Nanobody mutations against a Trp operon repressor family protein

The target, a Trp operon repressor family protein from Bacillaceae: MMCCTKNKSFFEFSSEWGIYVDKKQANREQLFQAVLSLQTLEECIDFLTDLCTVQELAALEQRMEVARLLMNGHTYEMIEAETNARSTTISRVRKCLAKEQSGFQLAFDRLQKAERSQAH

The starting nanobody, numbered sequentially rather than by an antibody scheme: QVQLQESGGGLVQPGGSLRLSCAASGRTISRYIVSWFRQAPGKEREFVATAFLSDGETFYADSVQGRFTVSRDNAKNTVYLQMNSLKPEDTAVYYCAIWGFFPGSSSTRYWGQGTQVTVSS

Predicted starting complex, target first:
């Protein structure tokens, strides 16, 4: 029947059933694996431009810029003026940055480290 | 570079109060994000509170909301954690951390060394 003695073995054994049980998770994994496969800025631009509407992409760009400005010490009023972001957007990004292990912090840390490696 | 030094820990009875200090040197902190974390023996480090020093916005973990308050003294380049109504489960080493873009550094986060808080009768 099923080998339930190991967590990994149970997951592997049920993977055939998982193909149809959780299509939402499979779709999510497909998207993120596609993102991980991108190797150049041009590839990222092409993929995201195809995937997103103009408005969706602009919203992602705005959230990323809000996070950057918060990390750079800008106040709420300065961020509103510079990005025209709604208050709910700024508040949401701020909450992400307030907590441990933010995805924004990870991304910016890696971008800053990559930038310094190139400068030297 | 920025260096952080926590102080103000100690032994206190349940219901008591302590004020922790996180003094920064090497850089003015008034534009950065400062957080407090704590770690009890055998447990993972957990978030306690965060302050966005540029405009004063603060966030607290549910377990400390209403009991702990973050404040700062810009002249002393120091952030404080006022801890009231302390409980035995608040016993931990408390750390401060600072986040942001630091000129001349590839890191976006620095940690203090920690200060012990013990709440016991």
């Amino acid at each position: 029947m099923m080998c339930c003695t190991k967590n990994k073995s149970f997951f592997e054994f049920s993977s055939e059933w998982g193909i149809y049980v959780d299509k939402k998770q499979a779709n999510r994994e497909q998207l993120f694996q596609a993102v991980l496969s991108l190797q150049t800025l041009e590839e990222c631009i092409d993929f995201l431009t195809d995937l997103c509407t103009v408005q969706e992409l602009a919203a992602l760009e705005q959230r990323m810029e809000v996070a950057r400005l918060l990390m750079n010490g800008h106040t709420y009023e300065m961020i509103e003026a510079e990005t025209n972001a709604r208050s709910t957007t700024i508040s949401r990004v701020r909450k992400c940055l307030a907590k441990e292990q933010s995805g924004f912090q990870l991304a910016f840390d890696r971008l800053q480290k990559a930038e310094r490696s190139q400068a030297h | 570079q920025v260096q952080l030094q926590e102080s103000g820990g100690g032994l206190v009875q349940p219901g008591g109060s302590l004020r922790l200090s996180c003094a920064a040197s090497g850089r003015t902190i008034s534009r950065y994000i400062v957080s407090w974390f704590r770690q009890a023996p055998g447990k993972e480090r957990e978030f306690v509170a965060t302050a966005f020093l540029s405009d004063g916005e603060t966030f607290y973990a549910d377990s400390v909301q209403g009991r702990f308050t973050v404040s700062r003294d810009n002249a002393k380049n120091t952030v404080y954690l006022q801890m009231n109504s302390l409980k035995p489960e608040d016993t931990a080493v408390y750390y401060c951390a600072i986040w942001g873009f630091f000129p001349g550094s590839s890191s976006t986060r620095y940690w203090g060394q920690g200060t012990q808080v013990t709440v016991s009768s």

All structures and effects on binding described here come from computed predictions, not from measurements.

1. The starting nanobody is the first template. P103T replaces a CDR3 proline that has no consistent contact with the target. With P103T, predicted binding weakens sharply, and the variant has no reliable placement on the target. No lost contact explains this; proline restricts the backbone, so it may hold the loop in a useful shape.

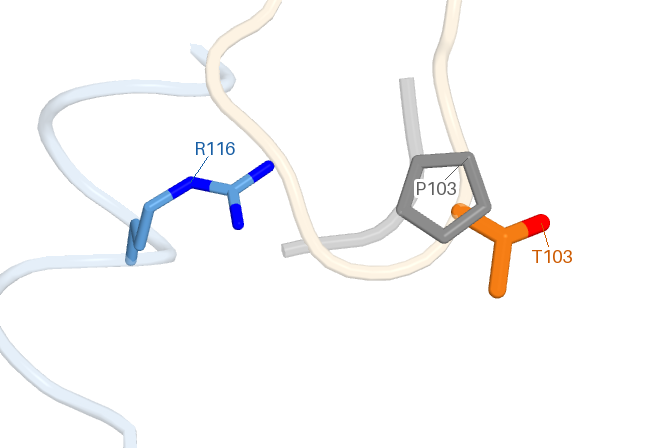
P103T near target R116, with the old side chain in gray, the new one in orange and target residues in blue. These views use one predicted model apiece and draw its polar contacts as dashes; some don't hold up in repeat predictions, and the text doesn't count them.

2. S54D+F102L changes a CDR2 serine resting on target G73 and a CDR3 phenylalanine that grazes target Q112. Applied to the template, the pair is predicted to be highly detrimental, leaving the binding mode uncertain. Another negative charge beside binder D55 could be unfavorable, or CDR3 could need its aromatic ring; the variant cannot separate these possibilities.

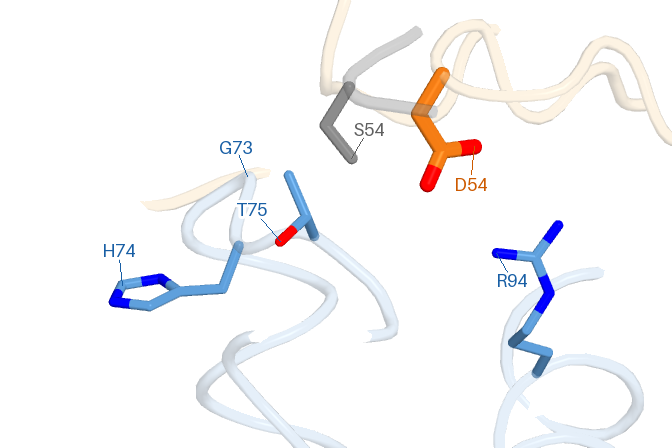
S54D with target G73, H74, T75 and R94.

3. F101L alters a CDR3 residue that lies against target R68, M71, N72 and F108 and forms a backbone-to-backbone hydrogen bond with M71. In the prediction, the variant seems to bind about as strongly as the template, which stays in place. Leucine retains only the packing and hydrogen bond with M71. Binder F102 gains a backbone hydrogen bond to target Q112, while binder T108 leaves M71. A smaller hydrophobic side chain apparently suffices here.

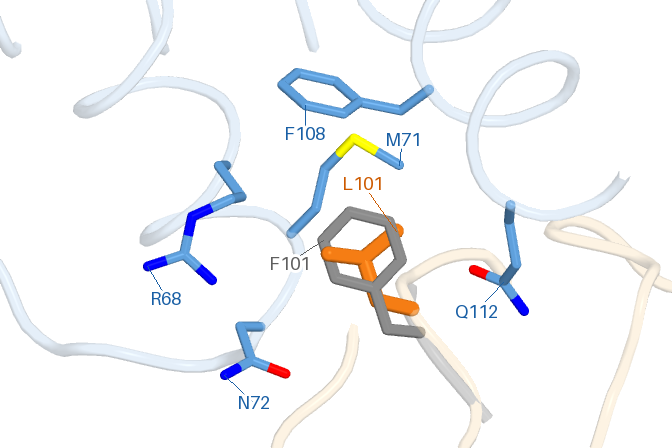
F101L with target R68, M71, N72, F108 and Q112.

4. F101N+T108A changes the same phenylalanine along with a CDR3 threonine that contacts target M71, D109 and Q112 and hydrogen-bonds to D109 through both side chain and backbone. With these mutations, modelled binding weakens greatly, and no dependable complex emerges. Asparagine is a polar substitute in a partly hydrophobic site, and alanine lacks the hydroxyl that pairs with D109. Either could be responsible.

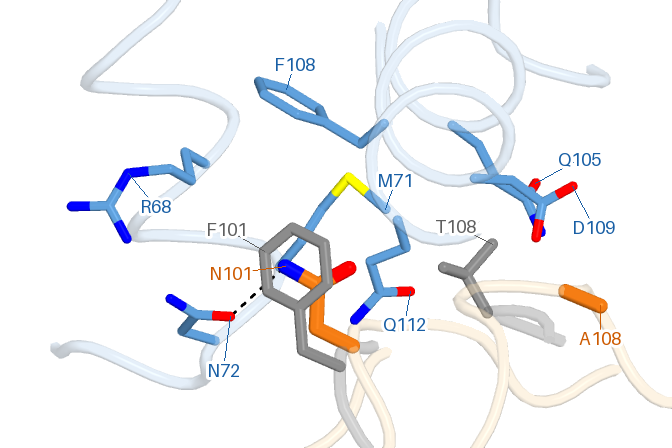
F101N+T108A with target residues including M71, F108, D109 and Q112.

5. I33T affects a CDR1 isoleucine in light contact with target L70 and M71. The mutation is predicted to be strongly detrimental to binding, and the nanobody's position becomes uncertain. Such faint contacts hardly account for the effect. Isoleucine may also support the neighboring binder loops, a role the smaller, more polar threonine would fill poorly.

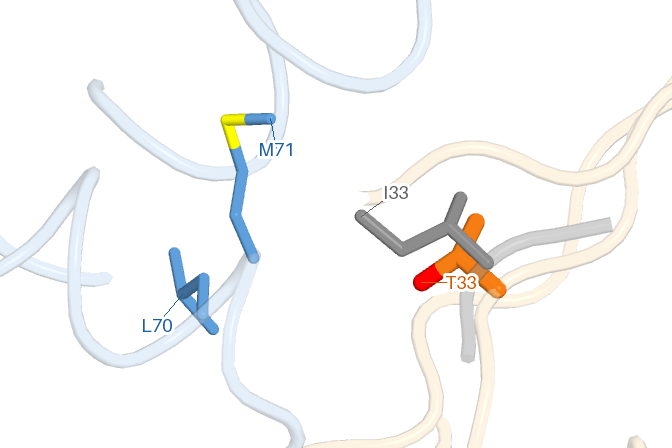
I33T laid onto the template's pose, with target L70 and M71.

6. S54N returns to the CDR2 serine on target G73. The variant appears to bind about as strongly as the template in the model and is not retained. Asparagine hydrogen-bonds to the backbone of target G73 and H74, and binder E57 gains a salt bridge with target R94. However, binder F52 leaves target L97, and target M71 loses its hydrogen bond with binder F101 and its packing with binder T108. The gains and losses plausibly cancel.

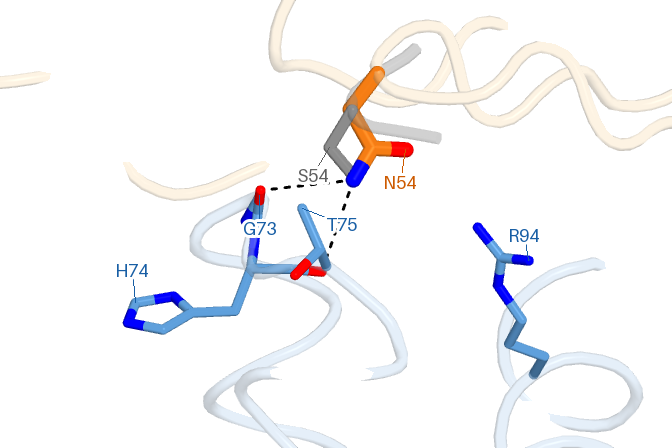
S54N with target G73, H74, T75 and R94.

7. S54A+S105E changes that serine again, together with a CDR3 serine whose backbone hydrogen-bonds to target Q112. With S54A+S105E, predicted binding improves, and this variant becomes the template. Both new residues keep the old contacts, and framework F47 now packs against target A98. Alanine may suit the close approach to G73, and glutamate may complement nearby target K113 and R116, although no salt bridge appears. Neither mutation can be credited alone.

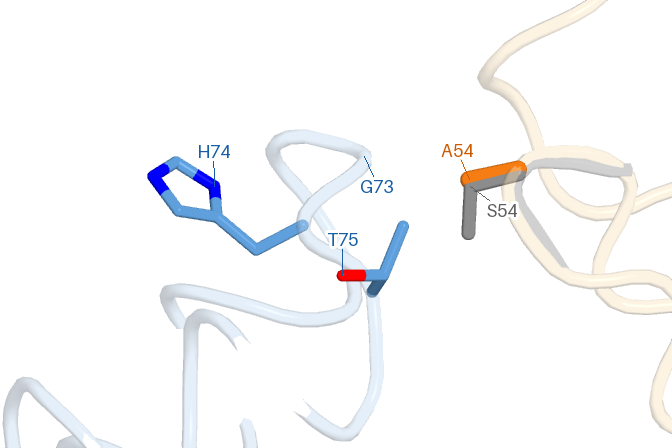
S54A with target G73, H74 and T75.

8. I33W+F102Q replaces the CDR1 isoleucine, now packed against target M71, and the CDR3 phenylalanine at the edge of target Q112. Applied to the new template, the combination is expected to be very harmful to binding, and no trustworthy arrangement is found. Tryptophan may be too bulky for position 33, consistent with a snug site that also disfavors threonine, but F102Q could contribute as well.

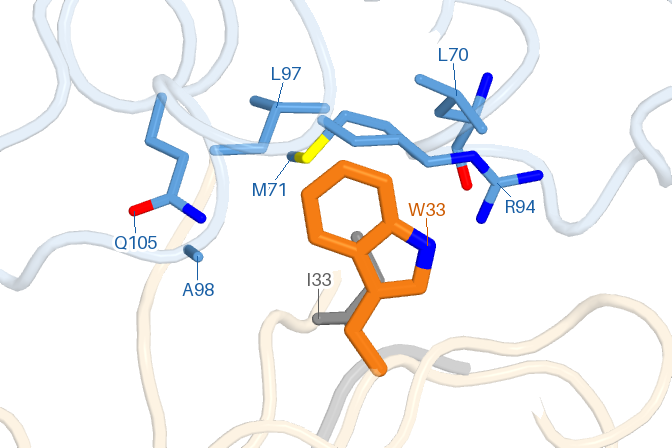
I33W laid onto the template's pose, with target residues including L70, M71 and L97.

9. F102T+S106H pairs another replacement of that lightly contacting phenylalanine with a change to a CDR3 serine lying against target K113 and R116. It seems from the prediction that this variant binds far less strongly than the template. Threonine still brushes target Q112, while histidine keeps only K113. Binder T108 loses its packing on target M71 and its hydrogen bonds to target D109, suggesting that one or both mutations disturb the loop beyond their own positions.

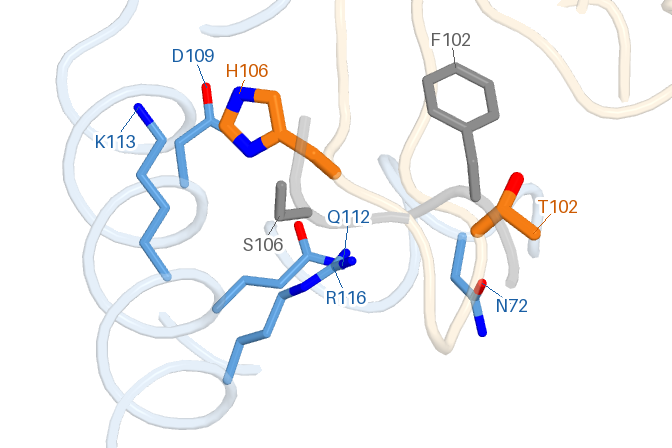
F102T+S106H with target residues including D109, Q112, K113 and R116.

10. Y32F removes the hydroxyl from a CDR1 tyrosine with no persistent target contact. With Y32F, computed binding holds steady, and the template is unchanged. Phenylalanine also stays clear of the target, although the backbone of binder G104 gains a hydrogen bond to target R116. The hydroxyl appears dispensable.

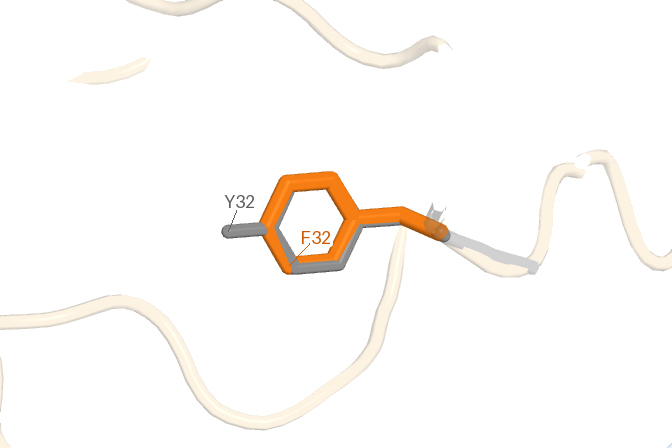
Y32F, with no target residue close enough to be drawn.

11. G100V+G104Q adds side chains to CDR3 glycines that just reach target M71 and R116, respectively. The pair is predicted to be severely detrimental to binding. Valine has no lasting target contact, and glutamine only skims R116. Binder W99 gains packing on M71, and the backbones of binder F102 and S107 hydrogen-bond to target Q112 and D109. Yet binder F101 loses its hydrogen bond to M71, and binder S106 leaves target K113 and R116. One or both glycines probably permit a loop shape that larger residues resist.

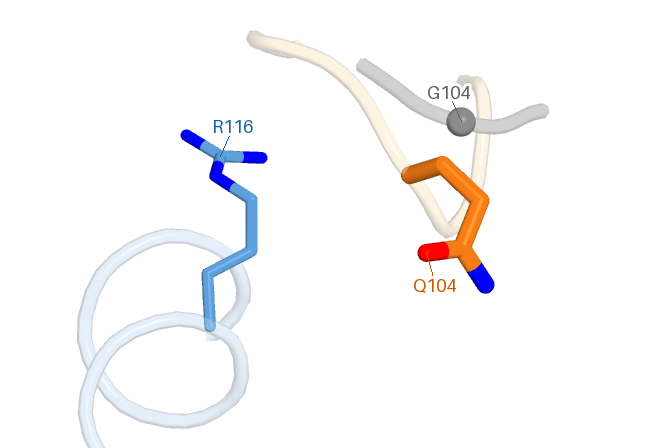
G104Q with target R116.

12. F59L changes a CDR2 phenylalanine lying against target R94 and K95. The variant appears in the model to bind more strongly than the template and takes its place. Leucine keeps these contacts, and framework F37 gains packing on target K99. Meanwhile, binder T50 loses its hydrogen bond to the backbone of target A98, and binder F52 leaves target L97. The contacts do not clearly explain the gain; leucine may fit more easily against the aliphatic stems of R94 and K95.

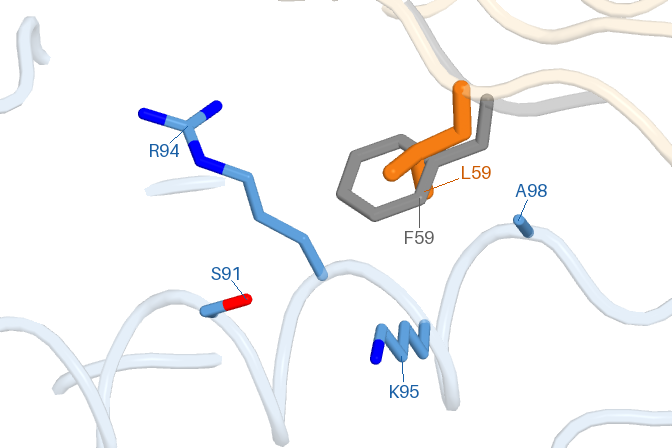
F59L with target S91, R94, K95 and A98.

13. F52W+T108I alters a CDR2 phenylalanine on target L70 and R94, and the CDR3 threonine that packs against target M71 and hydrogen-bonds to target D109. With this pair, predicted binding falls steeply. Tryptophan retains only R94, while isoleucine contacts target M71, Q105 and D109 without hydrogen bonding. Binder R31, T50 and L59 also lose their contacts with target N72, A98 and R94, respectively. Extra bulk at position 52, the missing hydroxyl at 108, or both may unseat the nanobody.

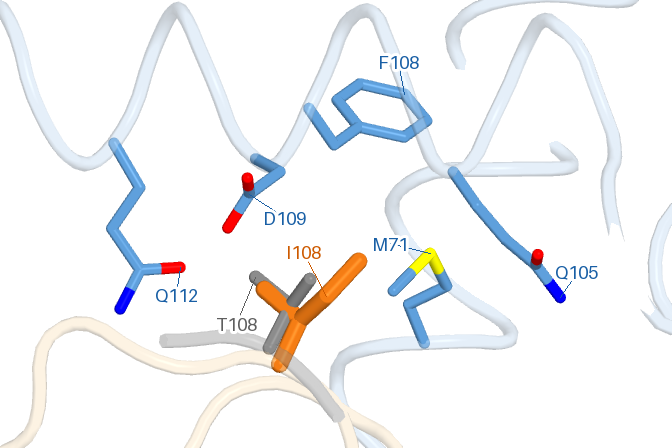
T108I with target M71, Q105, F108, D109 and Q112.

14. R31G+Y32F removes a CDR1 arginine that hydrogen-bonds to the backbone of target N72 and again changes the neighboring tyrosine, which has no regular target partner. Together the mutations are predicted to be neutral for binding, and they are not carried forward. Glycine makes only glancing contact with target G73, and phenylalanine remains outside the interface. The arginine's hydrogen bond seems to contribute little.

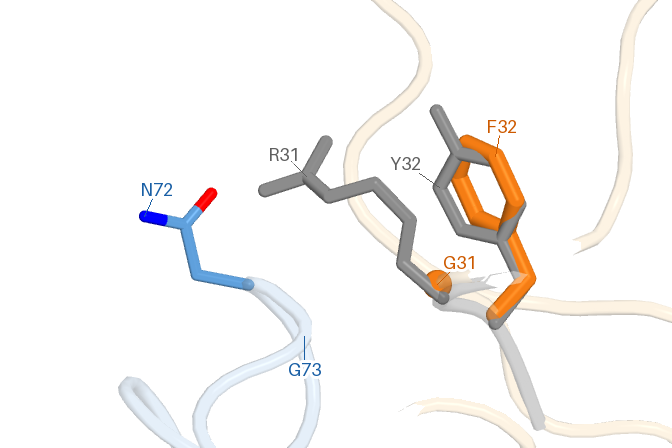
R31G+Y32F with target N72 and G73.

15. R31G alone removes the same arginine and its hydrogen bond to target N72. The modelled variant seems to bind about as strongly as the template, which is kept. Glycine again grazes target G73, and the other contacts are unchanged. Y32F was therefore apparently not masking a loss; a hydrogen bond from a flexible side chain often brings little net benefit.

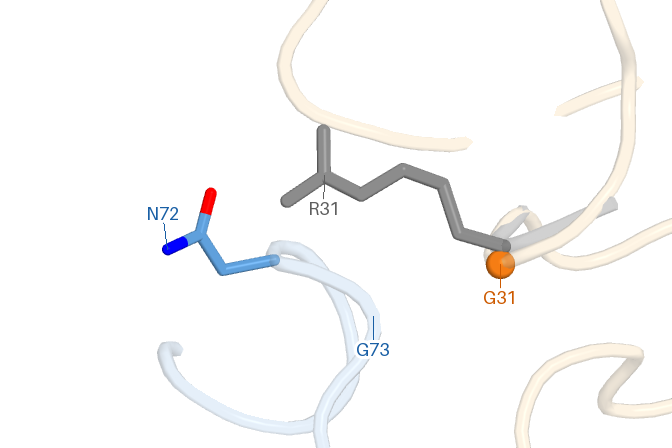
R31G with target N72 and G73.

16. R31G+W99L combines removal of that N72-bonded arginine with replacement of a CDR3 tryptophan packed against target L97 and Q105. With R31G+W99L, predicted binding improves, and the variant becomes the template. Glycine lightly touches target G73, while leucine keeps L97 and Q105 and also reaches target M71. Binder T108 gains a hydrogen bond to Q105, and binder R109 shifts its hydrogen bond from Q105 to the backbone of target K99. Because R31G alone is neutral, W99L is the likely source of the gain, perhaps by fitting this hydrophobic patch better than the broad indole ring.

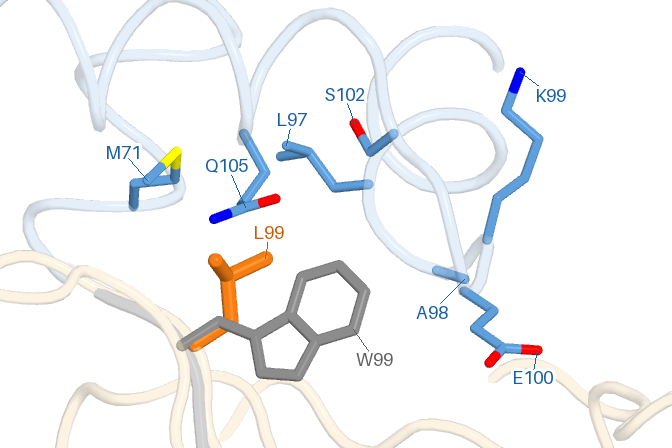
W99L with target residues including M71, L97, K99 and Q105.

The best design carries R31G+S54A+F59L+W99L+S105E and is predicted to bind far better than the starting nanobody, with a confidently modelled interface: QVQLQESGGGLVQPGGSLRLSCAASGRTISGYIVSWFRQAPGKEREFVATAFLADGETLYADSVQGRFTVSRDNAKNTVYLQMNSLKPEDTAVYYCAILGFFPGESSTRYWGQGTQVTVSS

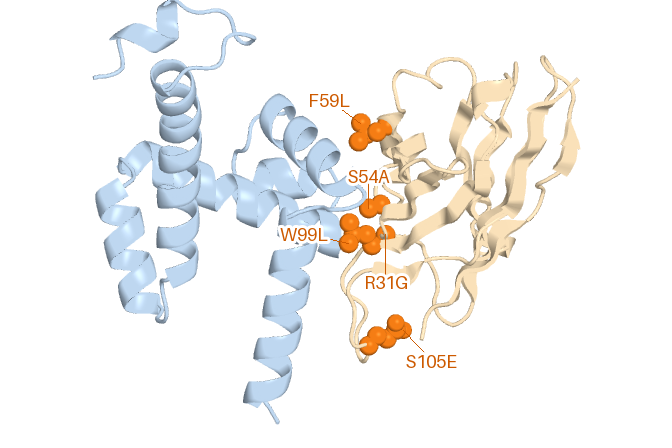
The whole final complex, with the target in pale blue, the binder in pale orange and side chains that differ from the start as orange spheres.

The predictions favor hydrophobic side chains of moderate size around target M71: isoleucine at binder position 33, leucine at 99, and phenylalanine or leucine at 101, whose backbone also pairs with M71. Along the target helix bearing R94, K95 and A98, the favored design places binder F47, T50, F52 and L59, with A54 against target G73 in a nearby loop. At binder positions 59 and 99, leucine is preferred to the original aromatic residue.

Polar partners surround this packing. Binder D55 supplies an acidic group for target R94 and hydrogen-bonds to the backbone of target Y76. Framework R45 forms a salt bridge with target E100, which is also flanked by binder F37 and W111. Binder T108 offers a small hydroxyl-bearing side chain near target Q105 and D109, and binder R109 hydrogen-bonds to the backbone of target K99 and E100.

On the binder, the predictions argue against threonine at 33 or 103. They also suggest caution with replacing G100, F102, G104 or T108, and with S54D, F101N, S106H or tryptophan at 33 or 52, although these mutations fare poorly only as members of pairs. Binder R31 and the hydroxyl of Y32 appear expendable, whereas CDR3 residues with little target contact may still be needed to shape the loop that carries much of the predicted interface.